A glutamate near the target's N-terminus stands out in this site: in the starting complex, a tyrosine, an arginine and a serine of the antibody all meet it. The target is general transcription factor IIF subunit 2 from Platyhelminthes, and the binder is an antibody Fv. Every structure and binding outcome here is computed, not measured.

Target sequence: MRREREDVLQDLFKAFERHQYYTFKDLVNLTKQPANYLQEILKEIGVFNSRPPHQNMWELKPEYRHYKEASKD

Starting design: VH: EVQLVESGGGLVQPKGSLKLSCAASGFFFSLYAYNWVRQAPGKGLEWVARIDKDNGKYVTYYADSVKDRFTISRDDSQSMLYLQMNNLKTEDTAMYYCVRGMGSYWGQGTSVTVSS VL: DIQMTQSPASLSASVGETVTITCRASGNAYGRVAWFQQKQGKSPQLLVYNANTLKDGVPSRFSGSGSGTQYSLKINSLQPEDFGSYYCQHRSDTSATFGGGTKLEIK

Heavy- and light-chain residues carry the prefixes H: and L:, while target residues have none. Numbering is sequential along each chain rather than following an antibody scheme. Each design is made from, and compared with, the best so far, called the working design.

H:Tyr105 in CDR-H3 only grazes Glu69, and L:Asp93 in CDR-L3 has no lasting target contact. What happens with H:p.Tyr105Leu and L:p.Asp93Leu?

Result: The design greatly underperforms in silico and is dropped. No reliable binding arrangement emerges, which the sparse original contacts do not explain.

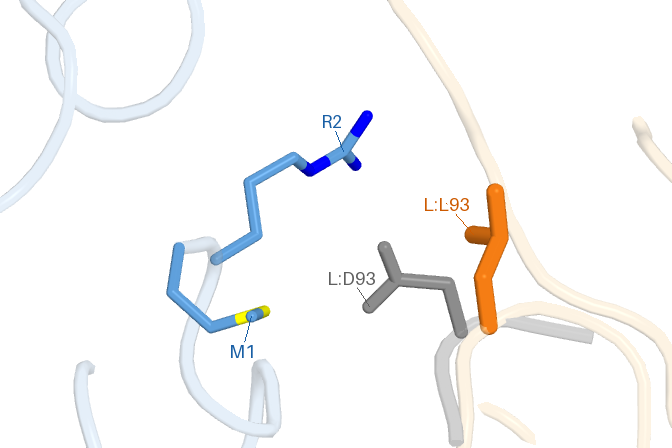
L:p.Asp93Leu is overlaid on the earlier pose near Met1 and Arg2, with the old side chain gray, the new one orange and target residues blue. Each close-up shows one of several predicted models, with close polar atoms joined by dashes; some don't hold up in repeat predictions, and the text doesn't count them.

H:Ala33 in CDR-H1 brushes Glu4, as H:Gly56 in CDR-H2 does Glu40. How do H:p.Ala33Ser and H:p.Gly56Glu fare together?

Result: They are predicted to weaken binding severely, and neither is kept. The antibody cannot be placed with confidence. A new carboxylate near Glu40 may be repelled, but neither replacement is tested alone.

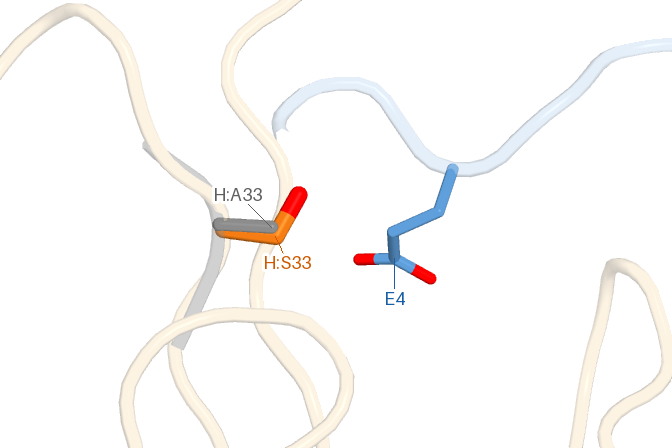
H:p.Ala33Ser is overlaid on the earlier pose beside Glu4.

H:Asp54 in CDR-H2 forms a salt bridge with Arg2 but lies near the like-charged Glu40, while L:Arg91 in CDR-L3 pairs with Glu4. What follows from H:p.Asp54Glu and L:p.Arg91Ser?

Result: The pair is expected to reduce affinity sharply and is discarded. No dependable complex is modelled. Serine cannot balance the charge of Glu4, and the longer acid may fit poorly, so either could be responsible.

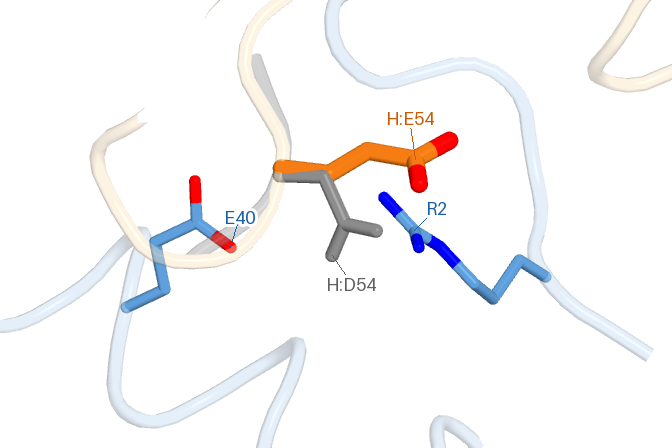
H:p.Asp54Glu is overlaid on the earlier pose with Arg2 and Glu40.

The framework residue L:Tyr49 hydrogen-bonds to Gln10. What does L:p.Tyr49Ala do?

Result: It is predicted to weaken binding greatly, so tyrosine stays. The binding mode becomes uncertain. Alanine removes both ring and hydroxyl, and the lost bulk may matter as well as the bond.

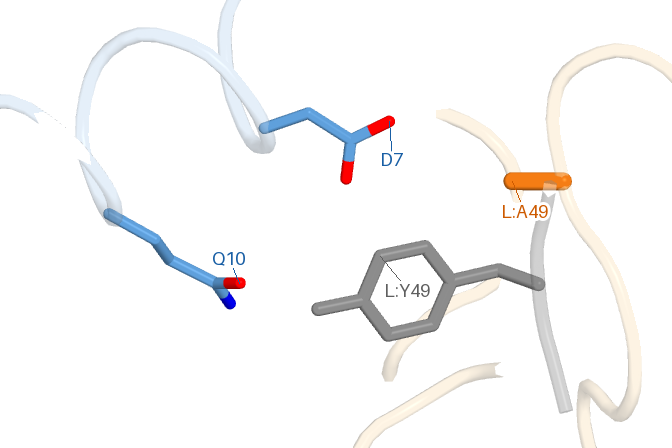
L:p.Tyr49Ala is shown with Asp7 and Gln10.

H:Arg100 in CDR-H3 forms salt bridges with Glu6 and Glu69. What if H:p.Arg100Gly is combined with L:p.Tyr49Gln, replacing the partner of Gln10?

Result: Predicted binding is about unchanged, and the working design stands. The antibody sits differently, with L:Gln49 against Pro62 and H:Gly100 making no persistent contact. The tie therefore says little about whether the old residues are dispensable in the original arrangement.

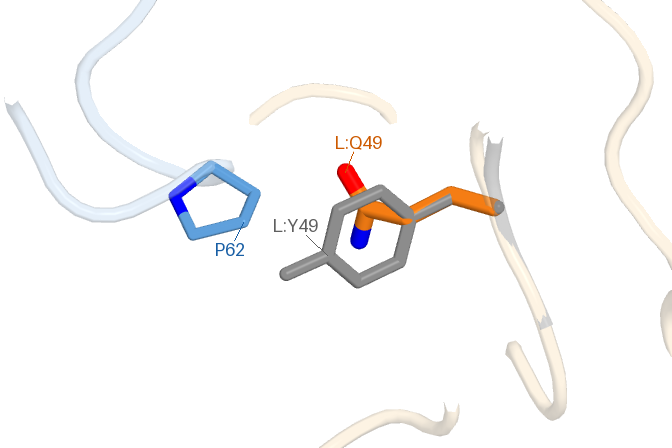
L:p.Tyr49Gln is shown by Pro62, with the old binder overlaid on the new pose.

H:Ser30 in CDR-H1 lightly touches Glu44. How does H:p.Ser30Asp perform alongside L:p.Tyr49Ala, which again removes the tyrosine bonded to Gln10?

Result: This design underperforms by a wide margin in silico and is set aside. It yields no convincing pose. Since L:p.Tyr49Ala does the same alone, the effect of an acid beside Glu44 remains unknown.

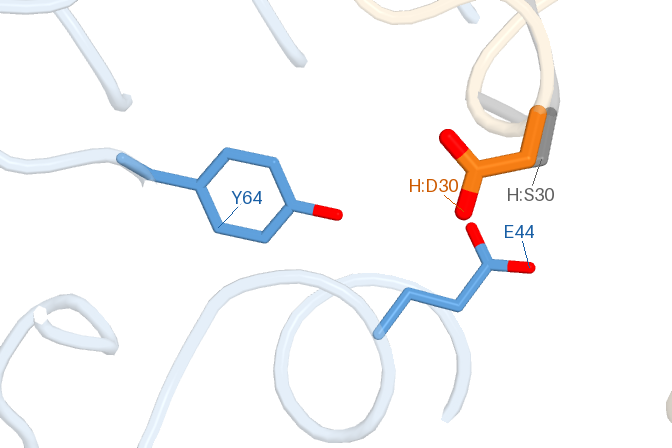
H:p.Ser30Asp is shown with Glu44 and Tyr64.

H:Tyr32 in CDR-H1 rests against Glu6 and Leu9 and hydrogen-bonds to Tyr67 and Glu69, while H:Arg100 bridges Glu6 and Glu69. What comes of H:p.Tyr32Phe with H:p.Arg100Gly?

Result: Affinity is expected to be greatly reduced, and the design is dropped. Its placement is unresolved. Stripping both hydroxyl and positive charge from around Glu69 may be too costly, and glycine may loosen the loop.

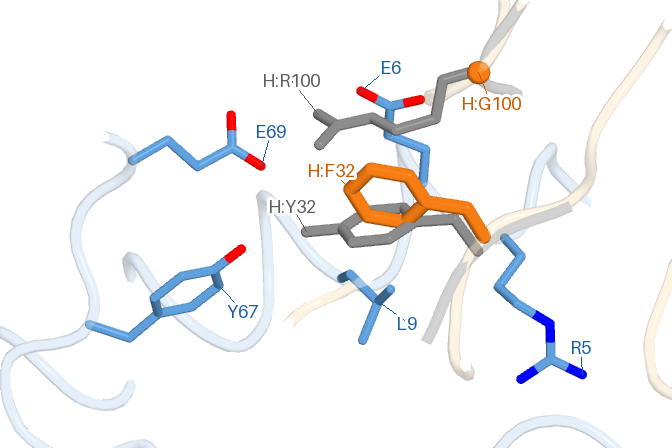
H:p.Tyr32Phe and H:p.Arg100Gly are overlaid on the earlier pose near Glu6, Leu9, Tyr67 and Glu69.

H:Leu31 in CDR-H1 nestles among Phe13, Glu44, Ile45 and Tyr64, next to H:Tyr32 with its packing and hydrogen bonds. What is the effect of H:p.Leu31Tyr and H:p.Tyr32Asn?

Result: Binding is predicted to weaken drastically, so neither is retained. No trustworthy pose is found. Asparagine may lose the packing against Leu9, or tyrosine's hydroxyl may suit the largely nonpolar patch poorly.

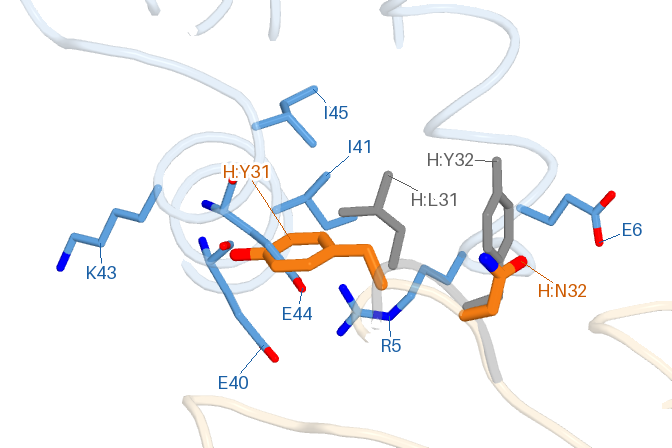
H:p.Leu31Tyr and H:p.Tyr32Asn are overlaid on the earlier pose near Arg5, Glu6, Glu44 and Ile45.

H:Leu31 still occupies the patch around Phe13, and H:Tyr32 still reaches Glu6, Leu9, Tyr67 and Glu69. What is the effect of H:p.Leu31Trp and H:p.Tyr32Phe?

Result: The design outperforms in silico and becomes the working design. H:Trp31 keeps leucine's partners and adds Leu9 and Tyr67. H:Phe32 still lies against Glu6 and Leu9, without the hydrogen bonds. Nearby, H:Ser30 gains a hydrogen bond to Glu44, and Arg2 gains a salt bridge with H:Asp52 and a backbone hydrogen bond with H:Lys53. The broad indole plausibly covers the patch more fully, although this comparison cannot apportion credit.

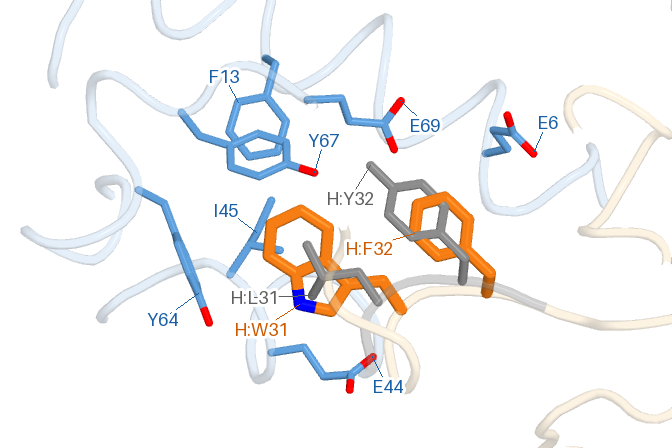
H:p.Leu31Trp and H:p.Tyr32Phe are shown with Glu6, Phe13, Ile45, Tyr64 and Tyr67.

H:Gly101 in CDR-H3 makes only glancing contact with Glu4 and Glu6. How does H:p.Gly101Ser fare?

Result: The replacement is expected to enhance affinity and is carried forward. Serine presses against both glutamates and hydrogen-bonds to Glu6, while H:Met102 now reaches Asp7. A small polar side chain apparently fills unused space and gives the carboxylate another partner.

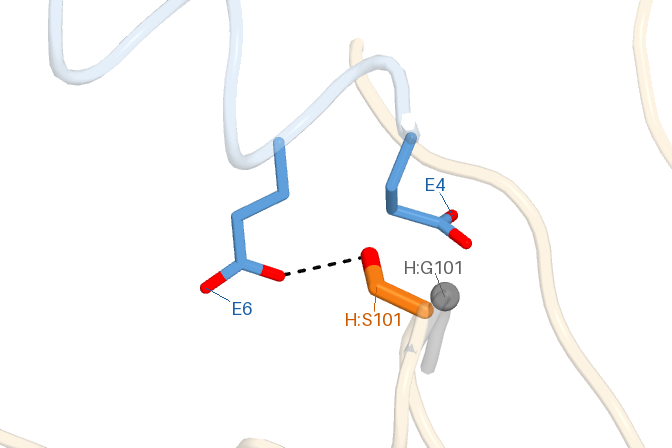
H:p.Gly101Ser is shown with Glu4 and Glu6.

H:Gly56 skims Glu40, and H:Ser104 in CDR-H3 hydrogen-bonds to Glu6. What happens with H:p.Gly56Tyr and H:p.Ser104Arg?

Result: Together they are predicted to strengthen binding, and both join the working design. H:Tyr56 lies against Glu40 and Lys43, with a backbone hydrogen bond to Glu40. H:Arg104 rests on Glu6, forms salt bridges with Glu6 and Asp7, and hydrogen-bonds to Gln10. Meanwhile H:Met102 lets go of Glu6 and Asp7, and L:Tyr49 loses its bond to Gln10. A long cation seems suited to this acidic helix, but the tyrosine's added surface may contribute too.

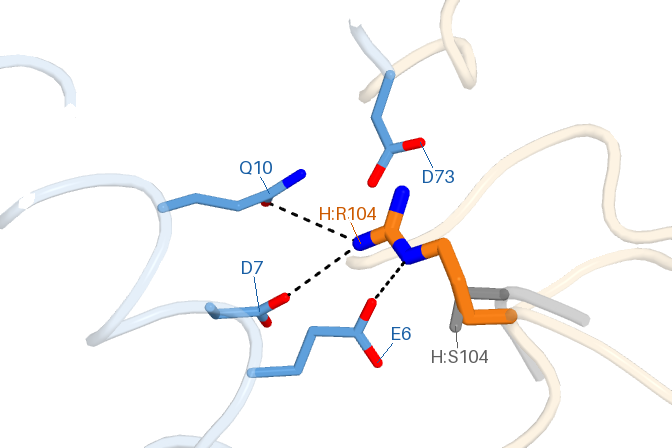
H:p.Ser104Arg is shown with Glu6, Asp7, Gln10 and Asp73.

H:Trp31 now covers Leu9, Phe13, Glu44, Ile45, Tyr64 and Tyr67. What does restoring leucine with H:p.Trp31Leu do?

Result: The reversion underperforms heavily in silico, so tryptophan stays. Leucine touches Phe13, Ile45 and Tyr64 and makes a backbone hydrogen bond to Arg5, but misses Leu9, Glu44 and Tyr67. L:Asn50 also loses its hydrogen bond to Asp7. This isolates tryptophan's value in the working design and suggests that its breadth is the reason.

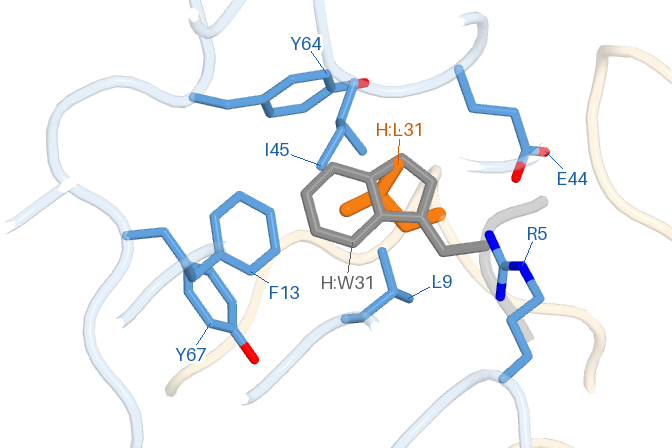
H:p.Trp31Leu is shown with Arg5, Leu9, Phe13, Ile45, Tyr64 and Tyr67.

H:Lys53 in CDR-H2 makes backbone hydrogen bonds with Arg2 and Arg5. What follows from H:p.Lys53Gln?

Result: It is expected to reduce affinity steeply and is rejected. The complex cannot be modelled confidently, which backbone bonds alone do not explain. Lysine pairs with Glu44 in the starting design, so its charge may still matter.

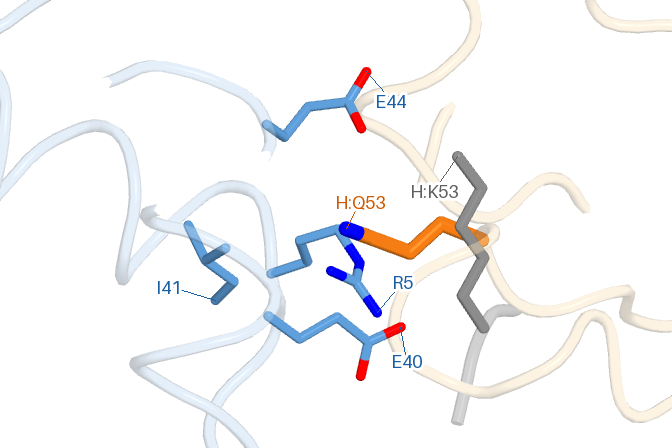
H:p.Lys53Gln is overlaid on the earlier pose near Arg5, Glu40, Ile41 and Glu44.

H:Ser30 hydrogen-bonds to Glu44, and L:Arg91 lies against Glu4 in a salt bridge. How do H:p.Ser30Met and L:p.Arg91Asn perform?

Result: A large weakening of binding is predicted, and neither is adopted. H:Met30 merely brushes Glu44 and Tyr64, L:Asn91 has no stable partner, and H:Trp31 loses Glu44. H:Asp54 is no longer close to Glu40, but that relief is probably outweighed by the lost polar contacts.

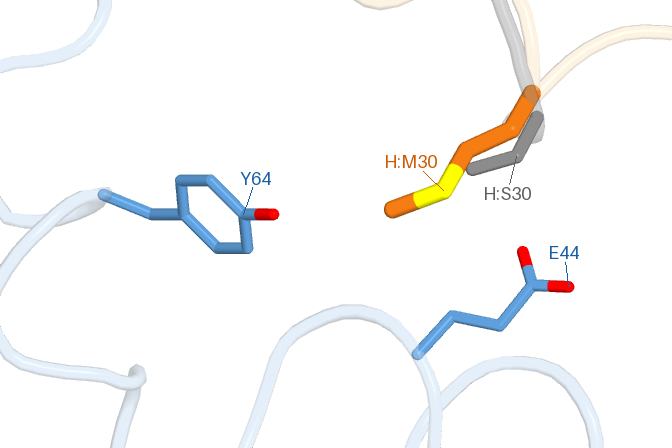
H:p.Ser30Met is shown with Glu44 and Tyr64.

H:Phe32 sits against Glu6 and Leu9. What comes of H:p.Phe32Val?

Result: Valine greatly underperforms in silico, so phenylalanine remains. H:Val32 reaches Glu6 but not Leu9. H:Phe28 gains Phe13, yet H:Trp31 loses Tyr67, and the hydrogen bonds from H:Ser30 to Glu44 and H:Asn55 to Glu40 disappear. The aromatic ring probably helps seat the surrounding loops.

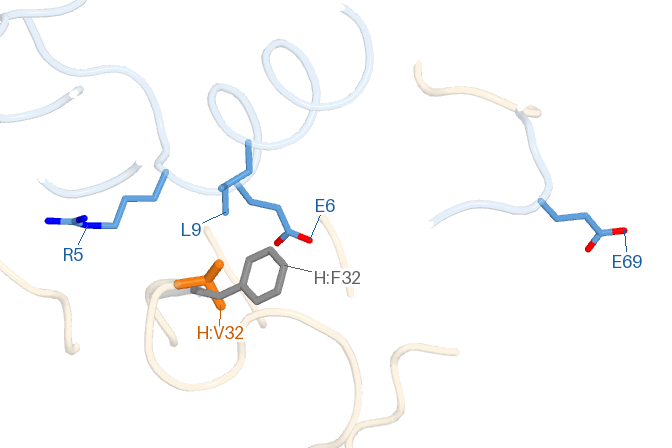
H:p.Phe32Val is shown with Arg5, Glu6, Leu9 and Glu69.

The best design overall carries H:p.Leu31Trp, H:p.Tyr32Phe, H:p.Gly56Tyr, H:p.Gly101Ser and H:p.Ser104Arg. It far outperforms the starting design in silico, and its interface is predicted with confidence.

Final design: VH: EVQLVESGGGLVQPKGSLKLSCAASGFFFSWFAYNWVRQAPGKGLEWVARIDKDNYKYVTYYADSVKDRFTISRDDSQSMLYLQMNNLKTEDTAMYYCVRSMGRYWGQGTSVTVSS VL: DIQMTQSPASLSASVGETVTITCRASGNAYGRVAWFQQKQGKSPQLLVYNANTLKDGVPSRFSGSGSGTQYSLKINSLQPEDFGSYYCQHRSDTSATFGGGTKLEIK

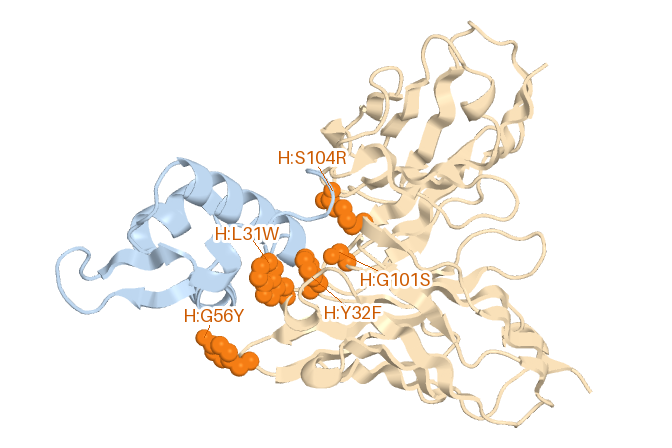
The final complex is shown with the target pale blue, the binder pale orange and side chains that differ from the start as orange spheres.

For this target, the predictions favor aromatic cover over the nonpolar patch of Leu9, Phe13, Ile45, Tyr64 and Tyr67: tryptophan at H:31 and a ring at H:32, flanked by H:Phe28. For the acidic Glu4, Glu6 and Asp7, they favor cations and hydrogen-bond donors, including the small H:Ser101 and the long H:Arg104, alongside the retained H:Arg50, H:Arg100 and L:Arg91. H:Arg104 is supported only jointly with H:Tyr56, which covers Glu40 and Lys43. The basic Arg2 and Arg5 are met by aspartates in CDR-H2.

The predictions argue against smaller aliphatic residues at H:31 or H:32, glutamine in place of H:Lys53, and alanine at L:49. More tentatively, because the evidence comes from paired replacements, they also disfavor adding an acid beside Glu40, giving up the hydroxyl of H:Ser30, or removing the positive charge at L:91.